# Fitting a nanobody loop to a bacterial N-acetyltransferase

An exposed β-strand rich in lysine and glutamate poses a mixed chemical problem. Its backbone offers hydrogen bonds, but its side chains are flexible, charged and well solvated. Here such a strand lies beside a helix and a few hydrophobic groups, and a binder must accommodate them all.

The target is an N-acetyltransferase from Ignavibacteria, or possibly one domain of it: MEQKVKKEEKRFVIYTKEKEVYVEFQMRDETMDLDHTYTHPELRGKGLAALVVRAALEYAKENKFKVIPTCSYVRSFINKNEEYKTMVV

The starting binder is a nanobody: QVQLQESGGGLVQPGGSLRLSCAASGSISRIYEMGWYRQTPGNQRELVATITSGGSTKYADSLKGRFTISRENAENTVYLQMNSLKPEDTAIYYCKYSYDFSPFLEVYYWGQGTQVTVSS

Predicted starting complex, target first:
Amino acid sequence: MEQKVKKEEKRFVIYTKEKEVYVEFQMRDETMDLDHTYTHPELRGKGLAALVVRAALEYAKENKFKVIPTCSYVRSFINKNEEYKTMVV
Amino acid sequence: QVQLQESGGGLVQPGGSLRLSCAASGSISRIYEMGWYRQTPGNQRELVATITSGGSTKYADSLKGRFTISRENAENTVYLQMNSLKPEDTAIYYCKYSYDFSPFLEVYYWGQGTQVTVSS
Repeated sequence: MEQKVKKEEKRFVIYTKEKEVYVEFQMRDETMDLDHTYTHPELRGKGLAALVVRAALEYAKENKFKVIPTCSYVRSFINKNEEYKTMVV
Repeated sequence: QVQLQESGGGLVQPGGSLRLSCAASGSISRIYEMGWYRQTPGNQRELVATITSGGSTKYADSLKGRFTISRENAENTVYLQMNSLKPEDTAIYYCKYSYDFSPFLEVYYWGQGTQVTVSS
């Protein structure tokens, strides 16, 4: 139920049982730099990082943003989900 | 992308009334929720009231009956009418605007806040 991602000013985050999983971003013009991910140790192995990263990429796609996958997790995600490769700068 | 401007705060005597307003500007969704939260020093923001673009309202249980949220037709402005004010209502009141970008993503914004002080 609490799998809904929330976009804050500088990150996309899931809160569950008062723990967090997020990807941080910075905007420069129309480019979204996804530069850091975090998964609370108790939330690891549940696929939540993929949910926040996918939400960030879908947000960027709808807004026509290009993406810089500075975070290695984001690069790996895009390699496995080729529909997002055309967004990468 | 969305900016919120709160106004209408100030100093009021116990038992008095204030009307807060919040105007949203920028890229506004057709389906959204706006509302008011308040915060005292050292505490988390707490819900006061929300209203959807379709008119559905929600109130914190302890404030129902004294506070009324409403919105301006055809504009992205919400109002909080606060009656029978008490010293414990003293707080910074923040406007929040949110919408669902998708079934899996909520986007939200906060205003800068407006101070309400209830004292003699």

Numbering runs sequentially along each chain rather than following an antibody scheme. All structures and binding outcomes here are computed, not measured.

The nanobody engages through its third complementarity-determining region, CDR3. Its Phe104 and Glu106 form backbone hydrogen bonds with the target strand, which includes Val5 through Glu8, while its Phe101 rests on the helix bearing target Tyr59 and Glu62. Each variant is built from and compared with the parent, the best design so far. Mutations always refer to the binder and lie in CDR3 unless noted.

## Ser102Ala, Pro103Ile and Leu105Phe

These mutations leave the nanobody a far weaker predicted binder. In the parent, Ser102 and Pro103 only graze target Lys4, whereas Leu105 nestles among target Val5, Lys6, Lys7, Phe12, Ala55 and Tyr59. The variant cannot be placed reliably. Phenylalanine may crowd that pocket, or losing proline may loosen the loop.

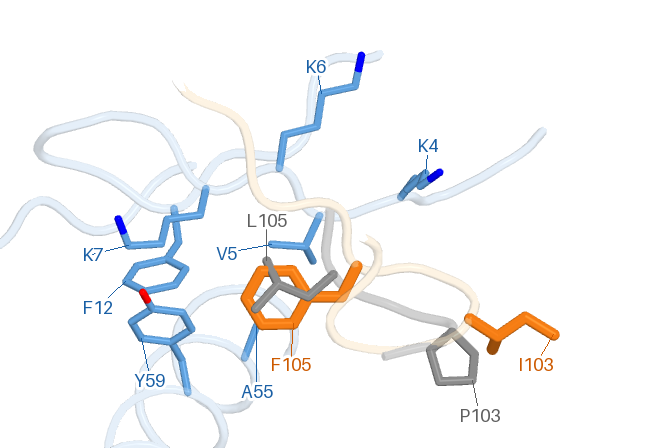
Leu105Phe and Pro103Ile near target Lys4, Val5, Phe12 and Tyr59, with old side chains gray, new ones orange and target residues blue. The close-ups each come from a single predicted structure, whose polar contacts are dashed; the text counts only contacts that most of the models share.

## Ser29Ala and Phe101Tyr

This pair has a roughly neutral influence on predicted binding. Position 29, in CDR1, makes no lasting target contact in either form. Tyr101 preserves the ring's packing against target Tyr59 and Glu62 and adds hydrogen bonds to Glu62 and Asn63. These may merely replace bonds to water, and the parent stays.

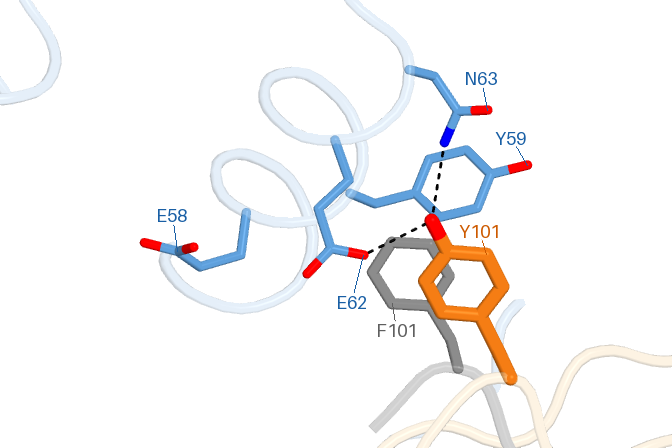
Phe101Tyr beside target Tyr59, Glu62 and Asn63.

## Tyr99Leu and Leu105Val

With these mutations, predicted binding suffers greatly, and no dependable complex emerges. Tyr99 only brushes target Tyr59 in the parent. The shorter valine may underfill the pocket at 105, although Tyr99 could also matter by supporting the loop.

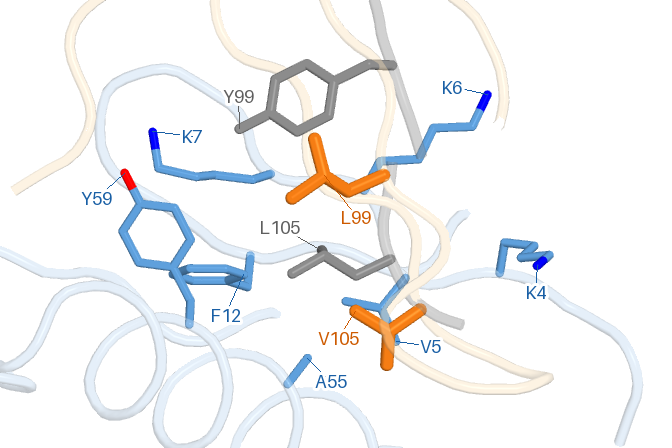
Leu105Val and Tyr99Leu with target Val5, Phe12, Ala55 and Tyr59.

## Phe101Leu and Tyr108Gln

These changes leave a weaker predicted binder. They remove both the ring on the target helix and Tyr108, which lies against target Lys6 and Glu8 and hydrogen-bonds to the latter. Lost packing surface is a plausible cause, but the variant's placement is too uncertain to tell.

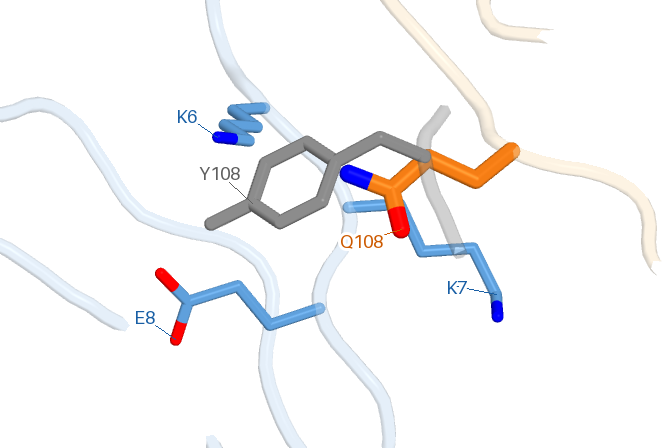
Tyr108Gln beside target Lys6, Lys7 and Glu8.

## Asp100Leu, Phe101Tyr and Phe104Trp

This combination strongly disfavors binding in the prediction, and gives no trustworthy arrangement. Leucine cannot make Asp100's salt bridge to target Lys4, and tryptophan adds bulk where the binder backbone meets target Val5. Since Phe101Tyr is tolerated in an earlier variant, suspicion falls on the other two.

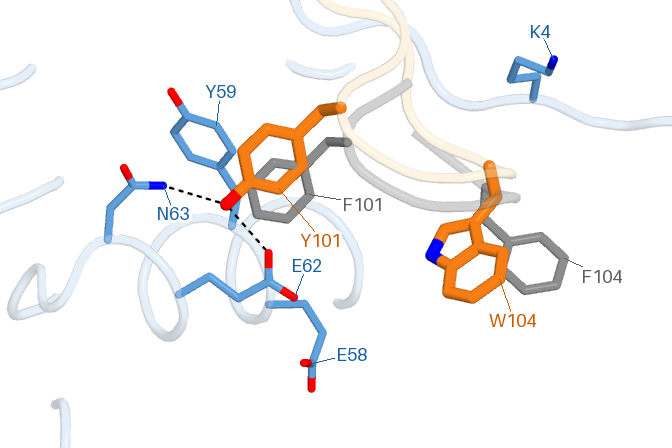
Phe101Tyr and Phe104Trp with target Lys4, Tyr59, Glu62 and Asn63.

## Phe101Tyr, Phe104Tyr and Leu105Met

Here predicted binding is essentially unaffected, so the parent remains. Tyr101 again hydrogen-bonds to target Glu62 and Asn63, and Tyr104 keeps the backbone bond to Val5. Met105 gives up target Val5 and Lys6 but still reaches Lys7, Phe12, Ala55 and Tyr59, suggesting that a flexible hydrophobic chain can adapt to the pocket.

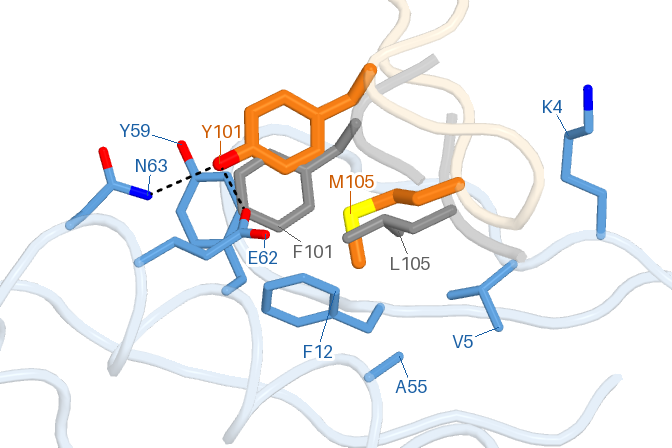
Leu105Met and Phe101Tyr among target Phe12, Ala55, Tyr59, Glu62 and Asn63.

## Tyr99Asp, Phe104Tyr and Leu105Ile

These mutations make a weaker predicted binder, with no well-defined position on the target. Isoleucine matches leucine in size but branches nearer the backbone, which may suit the pocket less well. Aspartate also replaces a ring with a charge near target Tyr59, so the cause is unresolved.

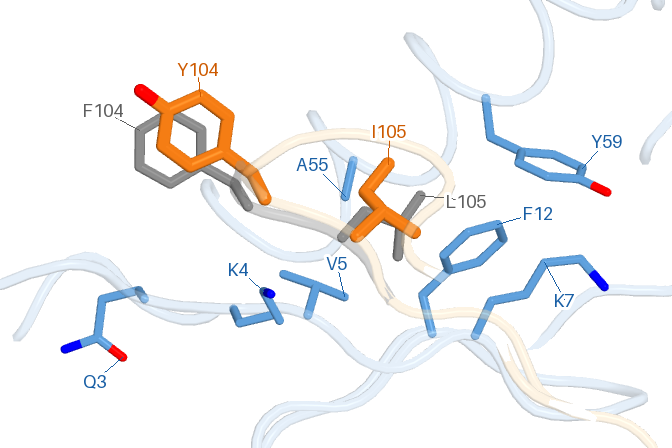
Leu105Ile and Phe104Tyr with target Val5, Lys7, Phe12 and Tyr59.

## Phe101Leu and Tyr108Ser

This pair disfavors predicted binding. Leu101 still meets target Tyr59 and Glu62, but Ser108 loses the contacts with Lys6 and Glu8 and merely skims Lys7. Binder Leu105 also slips from target Lys7. Serine probably covers too little of the strand, though the lost ring at 101 may contribute.

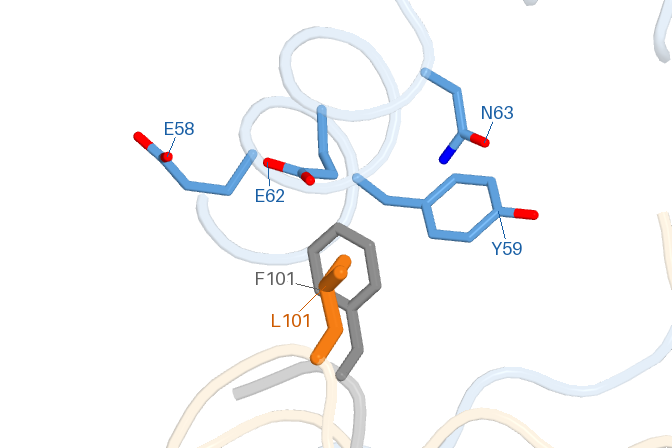
Phe101Leu beside target Glu58, Tyr59, Glu62 and Asn63.

## Ser29Ala, Phe101Tyr and Val107Ile

With this trio, predicted binding improves, and the variant becomes the parent. Ala29 and Tyr101 behave as in their earlier, neutral pairing, so the gain points to Val107Ile. Both valine and isoleucine contact target Lys7, and the extra carbon may cover the hydrocarbon part of lysine better. The gain comes even though binder Tyr108 loses its packing and hydrogen bond with target Glu8.

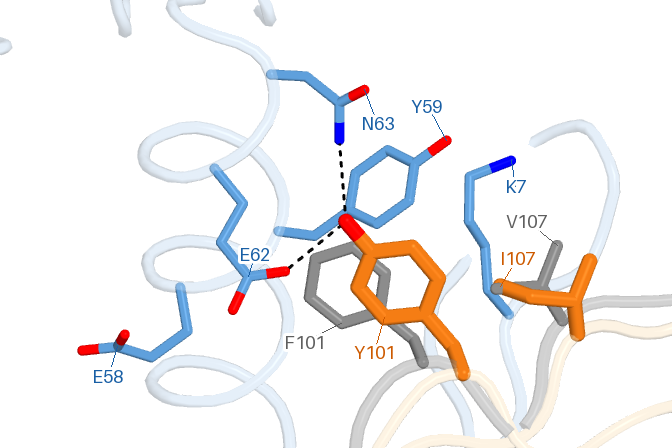
Phe101Tyr and Val107Ile with target Lys7, Tyr59, Glu62 and Asn63.

## Phe104Tyr and Tyr108Val

These mutations leave a far stronger predicted binder, and both are carried into the new parent. Position 104 retains its backbone bond to target Val5. Val108 keeps tyrosine's backbone bond to target Lys7 and its packing on Lys6, and restores contact with Glu8. Binder Glu106 gains a salt bridge to target Lys6, although binder Lys96 now brings a like charge close by. Strand-favoring valine may help the backbones pair, but neither mutation is tested alone.

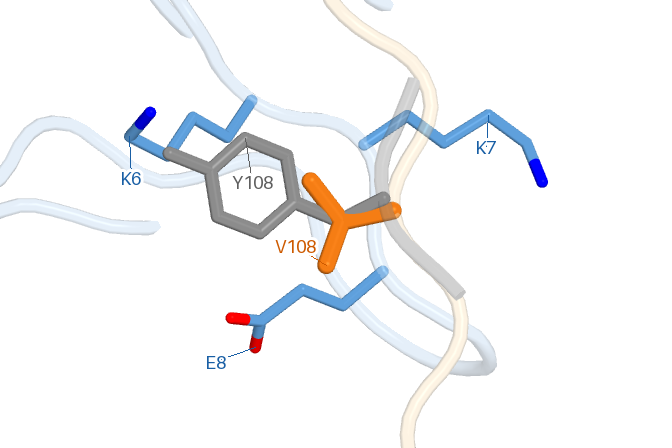
Tyr108Val against target Lys6, Lys7 and Glu8.

## Gly54Asp and Tyr101Leu

This pair strongly disfavors predicted binding. Position 54, in CDR2, has no persistent target contact before or after. Leu101 holds only target Tyr59, losing the packing on Glu62 and the hydrogen bonds to Glu62 and Asn63. That loss is the likelier cause, though replacing glycine could have indirect effects.

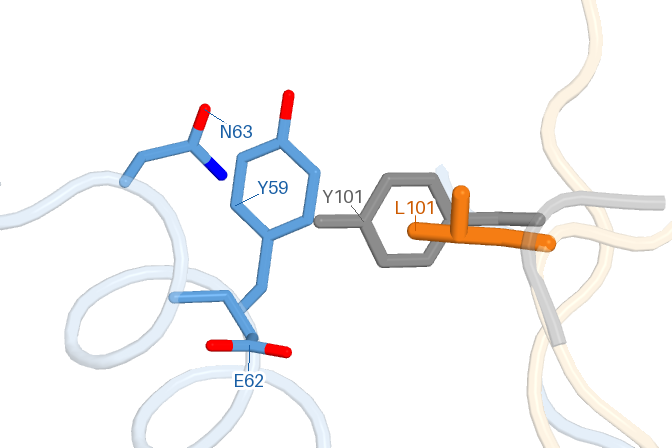
Tyr101Leu beside target Tyr59, Glu62 and Asn63.

## Tyr101Arg and Leu105Phe

With these substitutions, predicted binding suffers. Arg101 forms a salt bridge with target Glu62 but abandons Tyr59 and Asn63. Phe105 gains target Ala55 and loses Lys6 and Lys7. Binder Tyr104 gives up its backbone bond to Val5 and lies against target Arg54, Ala55 and Glu58. The loop appears to shift, and the new contacts seemingly fail to compensate.

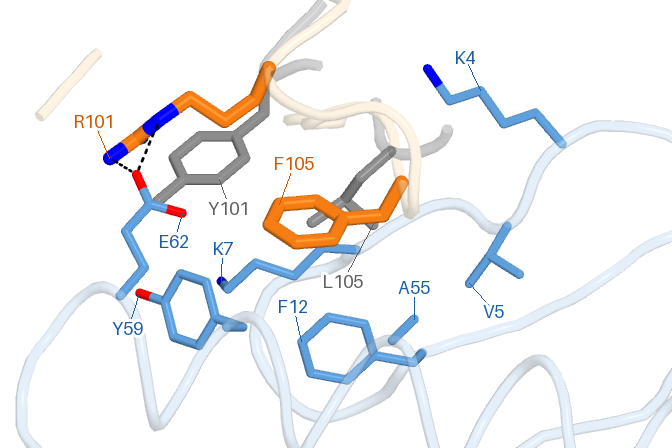
Leu105Phe and Tyr101Arg among target Val5, Phe12, Ala55, Tyr59 and Glu62.

## Asp100Leu, Pro103Leu and Leu105Tyr

These changes produce a far weaker predicted binder. Leu100 touches target Lys4 without a salt bridge, and position 103 still only grazes it. Tyr105 hydrogen-bonds to target Glu62, while binder Tyr101 loses both its packing on Tyr59 and its bonds to Glu62 and Asn63. Binder Tyr104 again meets target Arg54, Ala55 and Glu58, suggesting that a ring at 105 displaces its neighbors.

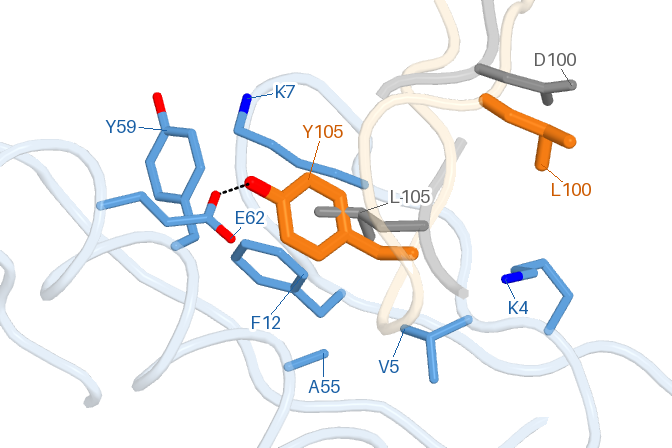
Leu105Tyr and Asp100Leu with target Lys4, Phe12, Tyr59 and Glu62.

## Leu105Gln, Ile107Asp and Val108Lys

This set strongly disfavors predicted binding and yields no credible complex. The parent's hydrophobic side chains fill the pocket and cover target Lys6, Lys7 and Glu8. Their replacements probably cost more to strip of water, even with opposite charges nearby.

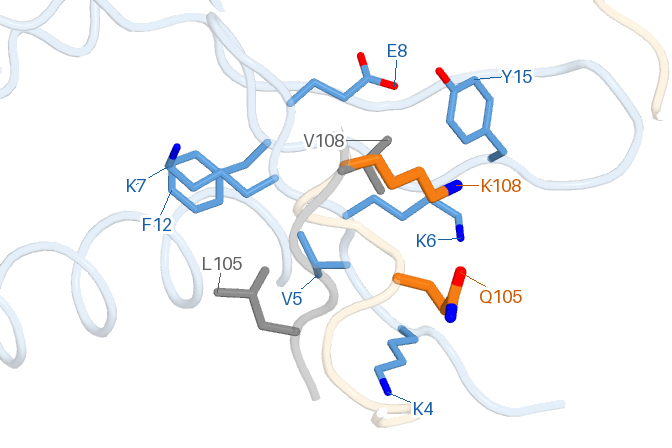
Leu105Gln and Val108Lys overlaid on the parent's pose, near target Val5, Lys6, Lys7, Glu8 and Phe12.

## Asp100Asn, Pro103Met and Ile107Gly

Here predicted binding suffers severely, and the variant's position is uncertain. Asparagine lacks the charge that pairs with target Lys4, and glycine has no side chain to lay against Lys7. Losing proline while gaining glycine may also make the loop too flexible.

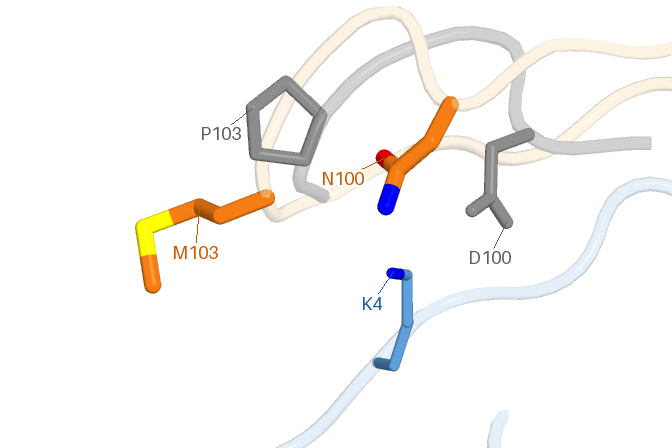
Pro103Met and Asp100Asn near target Lys4.

## Tyr101Lys, Tyr104Phe and Val108Thr

These mutations leave a much weaker predicted binder. Lys101 retains only target Tyr59. Phe104 keeps its backbone bond and touches target Glu2, while Thr108 keeps Lys7 and Glu8 but releases Lys6. Binder Leu105 loses target Lys6 and Tyr59, and Glu106 exchanges its salt bridge to Lys6 for simple packing. The grip appears to loosen on both helix and strand.

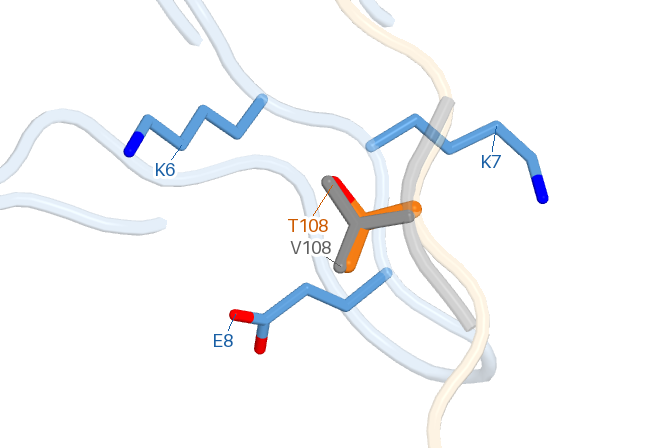
Val108Thr beside target Lys6, Lys7 and Glu8.

## What this target asks of a binder

The best design carries Ser29Ala, Phe101Tyr, Phe104Tyr, Val107Ile and Tyr108Val, and is predicted to bind far better than the start: QVQLQESGGGLVQPGGSLRLSCAASGSIARIYEMGWYRQTPGNQRELVATITSGGSTKYADSLKGRFTISRENAENTVYLQMNSLKPEDTAIYYCKYSYDYSPYLEIVYWGQGTQVTVSS

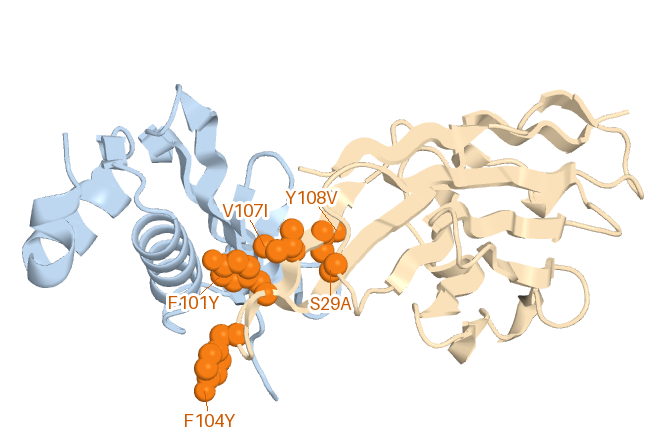
The final complex, with the target pale blue, the binder pale orange and side chains that differ from the start as orange spheres.

In this confidently modelled interface, the framework also contributes: binder Gln44 contacts target Glu18, and Trp110 hydrogen-bonds to target Glu8.

The predictions favor a CDR3 whose backbone pairs with target Val5 and Lys7 through binder positions 104, 106 and 108. They favor leucine at 105 for the pocket around target Phe12 and Tyr59, with methionine tolerated, and an aromatic ring at 101 against the helix. Along the strand, they favor isoleucine at 107 and valine at 108, the latter in company with Tyr104. Acidic residues at 100 and 106 complement target Lys4 and Lys6.

Because mutations come in groups, the warnings are less certain. The predictions argue against aromatic, β-branched or polar residues at 105, leucine or basic residues at 101, polar residues or glycine at 107 and 108, and loss of Tyr99, Asp100 or Pro103. Charged as this site is, the models favor keeping close hydrophobic packing and backbone pairing over trading them for extra charges.